# Side-chain replacements in a nanobody against a MIP18 family-like protein

The target was a MIP18 family-like domain-containing protein from unclassified Candidatus Omnitrophota.

Target sequence: MGTQLTREDVIAVAKQCFDPEIPVNIWDLGLIYDIDIPSGSDDVHIKMSLTSKACPAAQQIPEMLRSKLKVSGKTREIKIDLVFDPVWTPERISAEGKKKLGLLEE

Starting nanobody, numbered sequentially rather than by an antibody scheme: QVQLVESGGGLVQVGGSLRLSCVVSGSVSYIFLMGWYRQAPGKRREMVADIYINGYTEYAGSVKGRFTISRDNAKKTSYLQMNNVKPEDTGVYYCRLISGDSYWGQGTQVTVSS

All structures and outcomes here were computed, not measured at the bench.

## Step 1: Y52M, N54T and G100I

Introduced together, Y52M, N54T and G100I were a large setback for predicted binding. In the starting design, the first parent, CDR2 residue Y52 lay against target P90, while N54 hydrogen-bonded to the backbone of target T51 and W88. In CDR3, G100 grazed target E21 and P23. The variant could not be placed reliably, and no single replacement could be blamed.

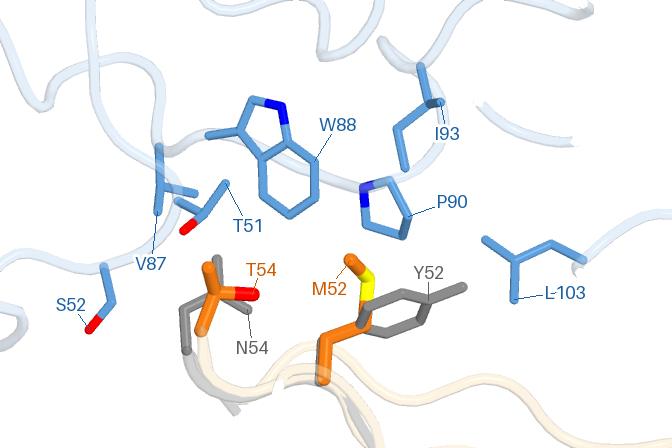
N54T and Y52M overlaid on the parent's pose near target T51, W88 and P90, with old side chains gray, new ones orange and target residues blue. Only one of the repeated predictions is pictured each time, with dashes for its possible hydrogen bonds; the description keeps to bonds found in a majority of the models.

## Step 2: F32I

Once F32I was introduced, the modelled interaction weakened. In CDR1, F32 had nestled against target I22, T51 and W88. Isoleucine is also hydrophobic, but its smaller, branched shape probably filled that space less well, though there was no dependable pose to confirm it.

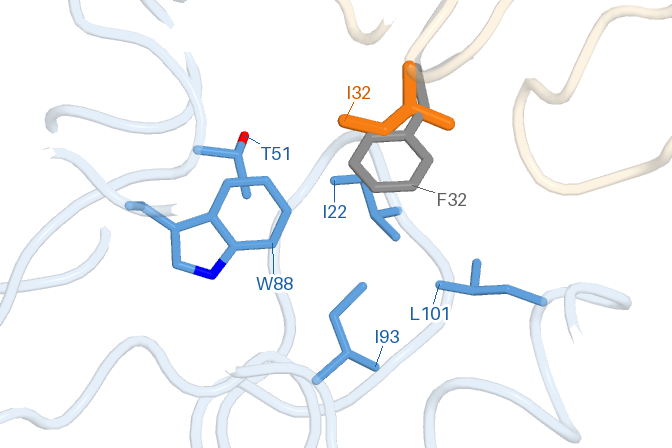
F32I overlaid on the parent's pose among target I22, T51 and W88.

## Step 3: N54W

N54W marked a large predicted regression from the parent. The binder's small amide had touched target S52 and bonded to the backbone of T51 and W88. The variant's placement was uncertain, but a bulky indole would plausibly struggle to reproduce that close polar fit.

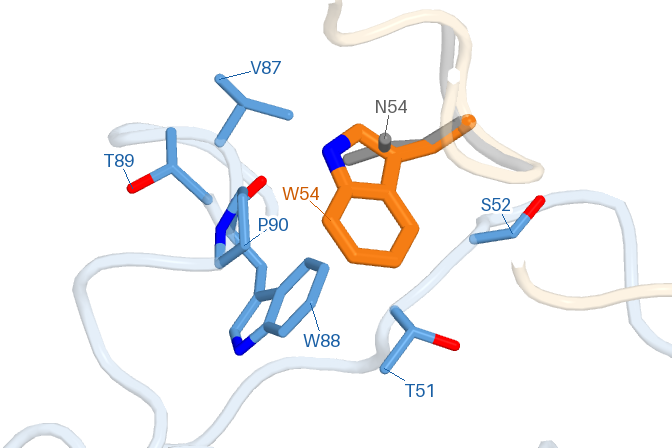
N54W superimposed on the parent's pose beside target T51, S52 and W88.

## Step 4: S29N and Y52F

In the S29N and Y52F variant, the predicted interaction was strengthened, making it the new parent. Binder F52 kept the contact with target P90 and added L103, nonpolar partners that suit a ring without a hydroxyl. In CDR1, S29 had only brushed target E21, and N29 found no lasting partner.

Elsewhere, binder Y30 gained contact with target S52 and P56, including a hydrogen bond to the S52 backbone. Binder N54 let go of target T51 and S52, and binder R96 lost its bond to target G102. Y52F looked the likelier contributor, but it was not tested alone.

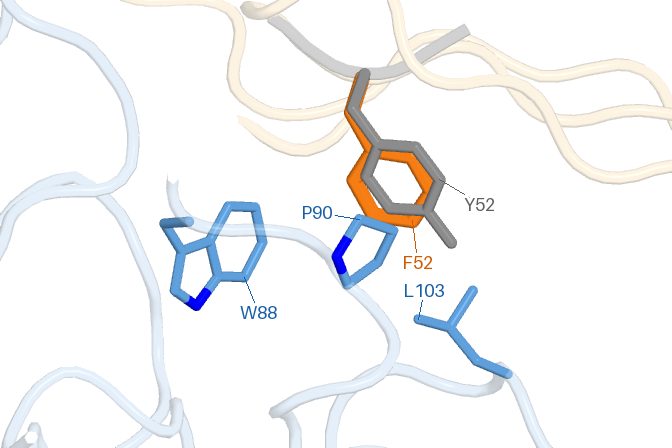
Y52F beside target W88, P90 and L103.

## Step 5: F32Y and S99F

With F32Y and S99F, the binder was expected to be much looser than the parent. Binder F32 had sat among target I22, T51, W88 and L101, while S99 in CDR3 skimmed target E21. A hydroxyl in largely nonpolar surroundings could be costly, as could a new ring at 99, but no trustworthy pose emerged to distinguish them.

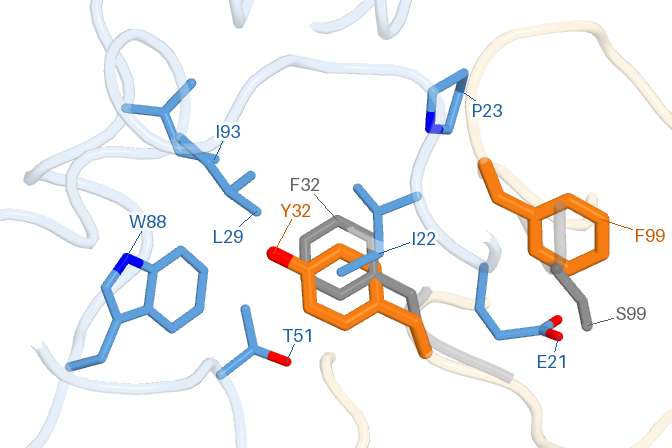
F32Y and S99F laid onto the parent's pose near target E21, I22 and W88.

## Step 6: L33H and S99R

Introduced into the parent, L33H and S99R set predicted binding back. In CDR1, H33 still met target L103, though histidine is a more polar partner than leucine. Binder R99 made no stable contact, even with acidic target E21. New contacts from binder R96 to target G102 and binder I98 to target L103 apparently did not compensate, and binder Y30 lost target S52 and P56.

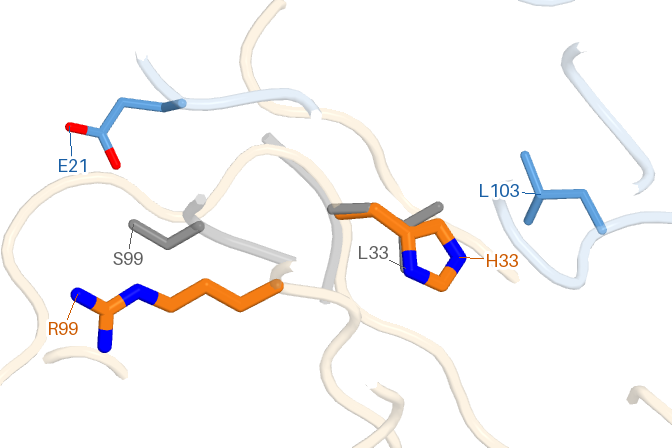
L33H and S99R with target E21 and L103.

## Step 7: L33P, Y56L and G100R

Once L33P, Y56L and G100R were in place, the computed interaction weakened sharply. Binder L33 had touched target L103, Y56 in CDR2 had covered target T89 and P90, and binder G100 had shared a backbone hydrogen bond with target E21. Proline can distort a strand and leucine lacks tyrosine's flat face, but without a credible pose the cause stayed open.

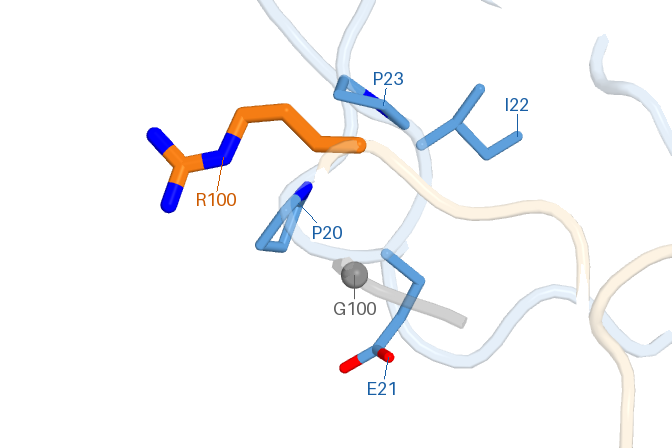
G100R overlaid on the parent's pose by target P20, E21 and P23.

## Step 8: Y30V

Y30V brought essentially no predicted change from the parent, which was retained. The CDR1 tyrosine had touched target E21, S52, C55 and P56 and hydrogen-bonded to T51 and the S52 backbone. Valine kept only E21 and C55. Meanwhile, binder N54 recovered target T51 and S52, and binder R96 recovered target G102, perhaps offsetting the loss.

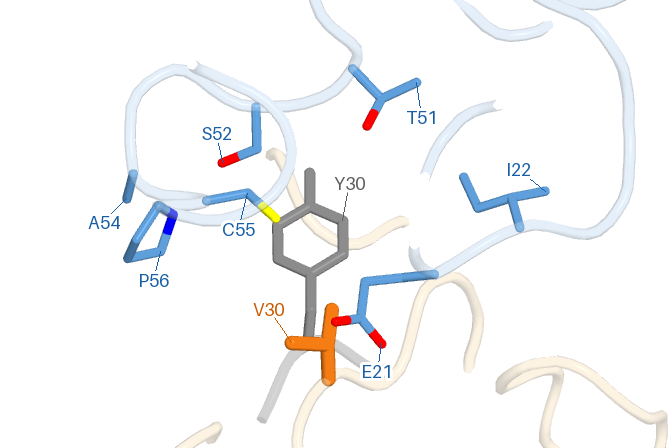
Y30V near target E21, T51, S52, C55 and P56.

## Step 9: F32L

In the F32L variant, the modelled interaction was greatly weakened. No reliable arrangement replaced the ring's fit against target I22, T51, W88 and L101. Taken with F32I, this suggested that hydrophobicity alone was insufficient, and that phenylalanine's size and flatness mattered.

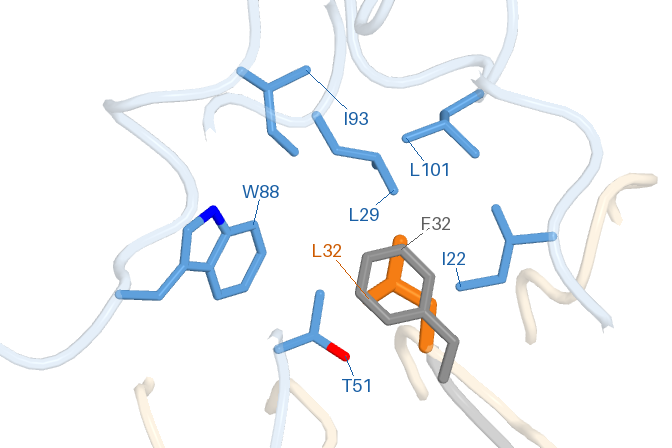
F32L among target I22, T51, W88 and L101.

## Step 10: I98G and G100R

Carrying I98G and G100R, the binder was predicted to be looser than the parent. In CDR3, I98 had rested on target L101, which glycine scarcely reached. Binder R100 only grazed target E21 and P23, without the earlier backbone bond, and binder Y30 lost its bond to target S52 and contact with P56. Glycine at 98 may have both removed packing and slackened the loop.

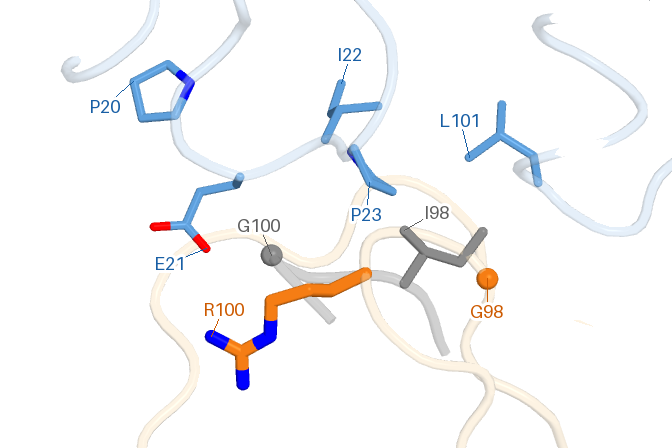
I98G and G100R near target E21, P23 and L101.

## Step 11: F52W

Introduced into the parent, F52W was about neutral for predicted binding and was not kept. The larger ring added target W88 and I93 to P90 and L103. Binder F32, R96 and I98 also gained contacts, but binder Y30 lost target S52 and P56. The site evidently had room for tryptophan, with gains there possibly traded against losses in CDR1.

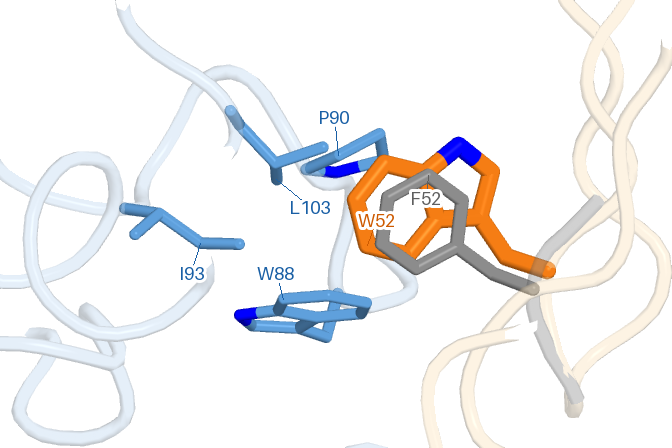
F52W beside target W88, P90, I93 and L103.

## Step 12: Y56N and I98L

Once Y56N and I98L were introduced, the predicted interaction weakened severely. Binder Y56 had lain across target T89 and P90, and binder I98 against target L101. Losing an aromatic face over proline seemed the harsher change, but the variant had no convincing pose and neither replacement was isolated.

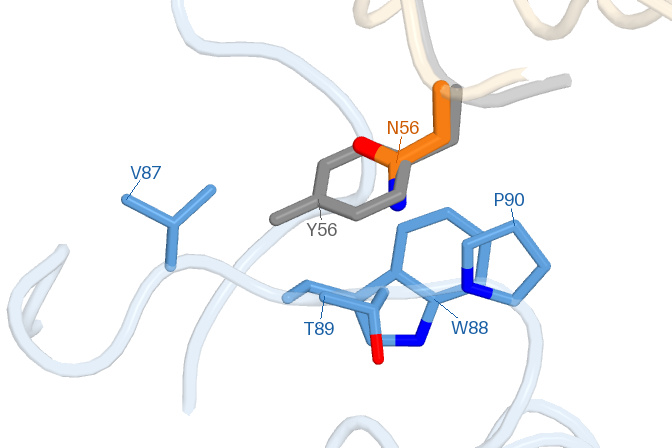
Y56N near target W88, T89 and P90.

## Step 13: G100R

G100R alone was a large predicted improvement on the parent and was carried forward. Arginine kept the backbone-to-backbone bond with target E21, packed against that residue and added a hydrogen bond to the backbone of target P20. A long, positively charged donor plausibly suited this acidic loop. Binder Y30 also gained target I22, and binder R96 bonded to target G102 again.

Because steps 7 and 10 used the same parent, their losses pointed to the replacements accompanying G100R. A useful change can be hidden by its companions.

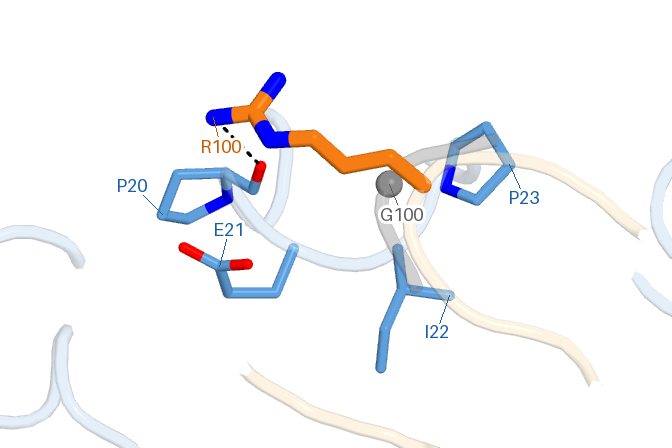
G100R alongside target P20, E21, I22 and P23.

## Step 14: F32K, Y56I and R100Y

In the F32K, Y56I and R100Y variant, the computed interaction was drastically weakened. Lysine put a charge where binder F32 had met target I22, T51 and W88. Isoleucine removed the ring over target T89 and P90 and the hydrogen bond to E91, while tyrosine replaced the arginine that had engaged target P20 and E21. Any of these could have hurt, and the complex was too uncertain to say more.

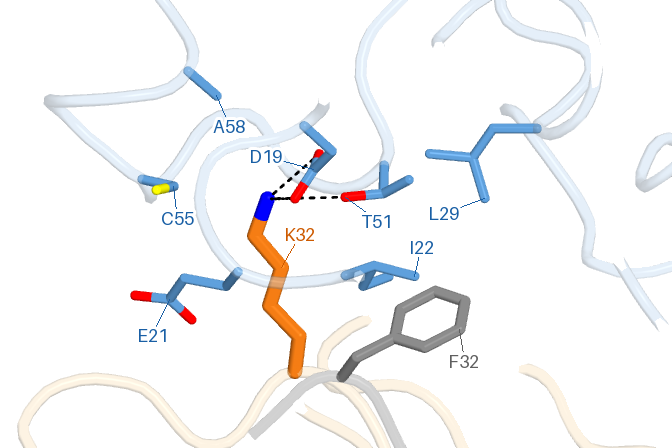
F32K near target E21, I22, L29 and T51.

## Step 15: L33I and R96Q

With L33I and R96Q, binding was expected to be far looser than the parent's. Binder I33 preserved the contact with target L103. In CDR3, however, R96 had hydrogen-bonded to the backbone of target L101 and G102, and the shorter glutamine held nothing consistently. Binder F32 gained target L29 and L101, while binder Y30 lost its bond to target S52. Losing arginine's reach was a plausible cause, although I33 could have contributed.

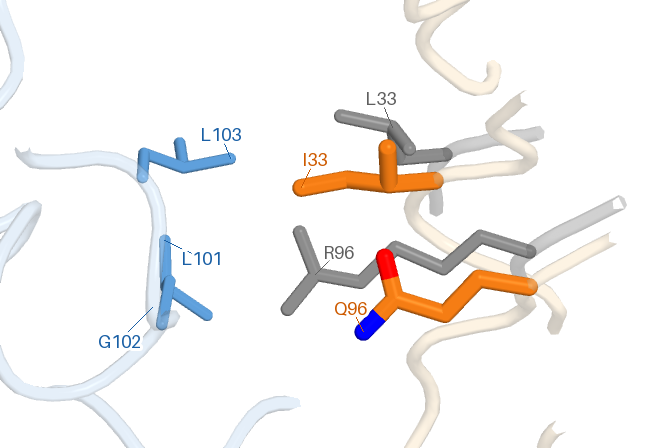
L33I and R96Q by target L101, G102 and L103.

## Step 16: Y30F and N54Y

Introduced as a pair, Y30F and N54Y were a major setback for modelled binding. Binder Y30 had hydrogen-bonded to target T51 and S52, and binder N54 to the backbone of target W88. The variant could not be positioned with confidence. Since valine had been tolerated at 30 and tryptophan had not at 54, bulk at 54 was the stronger suspect.

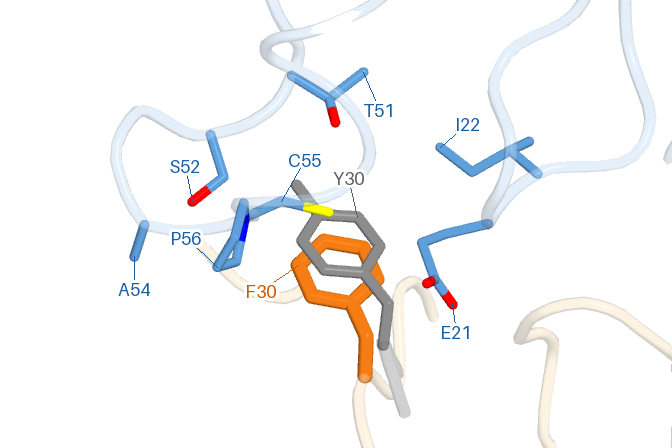
Y30F among target E21, T51, S52 and C55.

## Step 17: I53D, I98V and S102T

Once I53D, I98V and S102T were introduced, the predicted interaction strengthened, and all three were kept. In CDR2, D53 retained isoleucine's contacts with target T51 and S52 and added a hydrogen bond to T51, a sensible match for a hydroxyl-bearing loop. Binder V98 only brushed target P23 and L101, whereas I98 had rested on L101 and L103. Binder position 102 had no steady partner before or after.

Framework Y37 gained a bond to the backbone of target G102, binder N54 regained target T51, and binder F32 reached target L101. Binder Y30 lost target I22 and its bonds to T51 and S52. D53 offered the most direct explanation, but credit belonged to the combination.

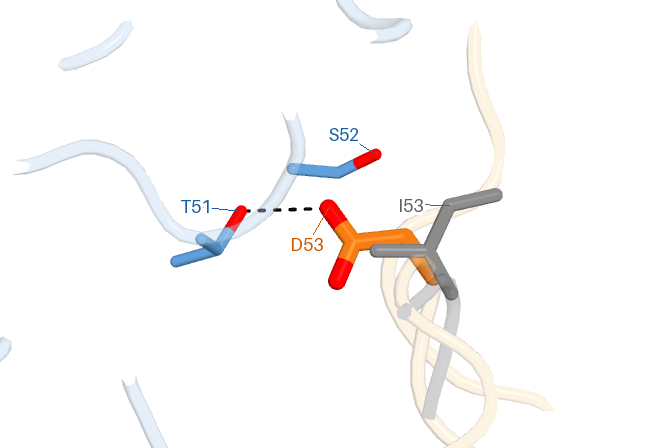
I53D beside target T51 and S52.

## What the predictions favor for this target

The best design combined S29N, Y52F, I53D, I98V, G100R and S102T. It had a confidently modelled interface and was predicted to bind far better than the start.

Final sequence: QVQLVESGGGLVQVGGSLRLSCVVSGSVNYIFLMGWYRQAPGKRREMVADIFDNGYTEYAGSVKGRFTISRDNAKKTSYLQMNNVKPEDTGVYYCRLVSRDTYWGQGTQVTVSS

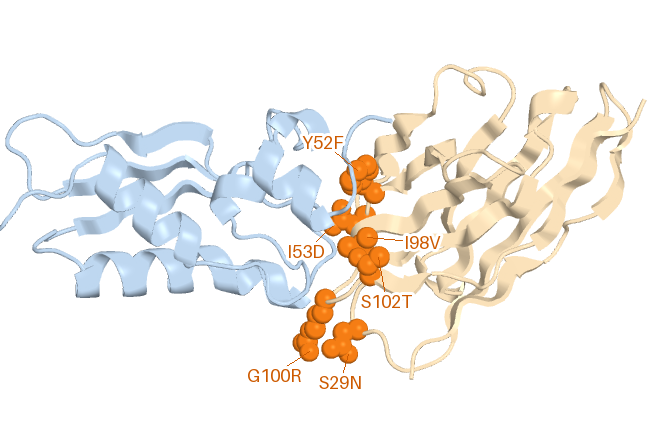
The final complex, with the target pale blue, the binder pale orange and side chains that differ from the start as orange spheres.

The predictions favored an aromatic core: binder F32 against target I22, T51, W88 and L101, phenylalanine or tryptophan at binder 52 against target P90 and L103, and probably binder Y56 over target T89 and P90.

Around that core, they favored compact polar residues at binder 53 and 54, with D53 bonding to target T51 and N54 to the backbone of target T51 and W88. Arginine suited binder 100, where it bonded to target P20 and, in the final model, formed a salt bridge with E21. Binder R96, reaching the backbone around target L101, and binder L33, beside target L103 in earlier models, also looked worth keeping. The evidence for binder 33, 53, 56 and 96 came only from combined replacements.

Binder 30 tolerated valine, as did 98 in combination. The predictions argued against aliphatic residues at binder 32, bulky rings at 54, glycine at 98 and, less certainly, polar groups at 32 or losing the ring at 56.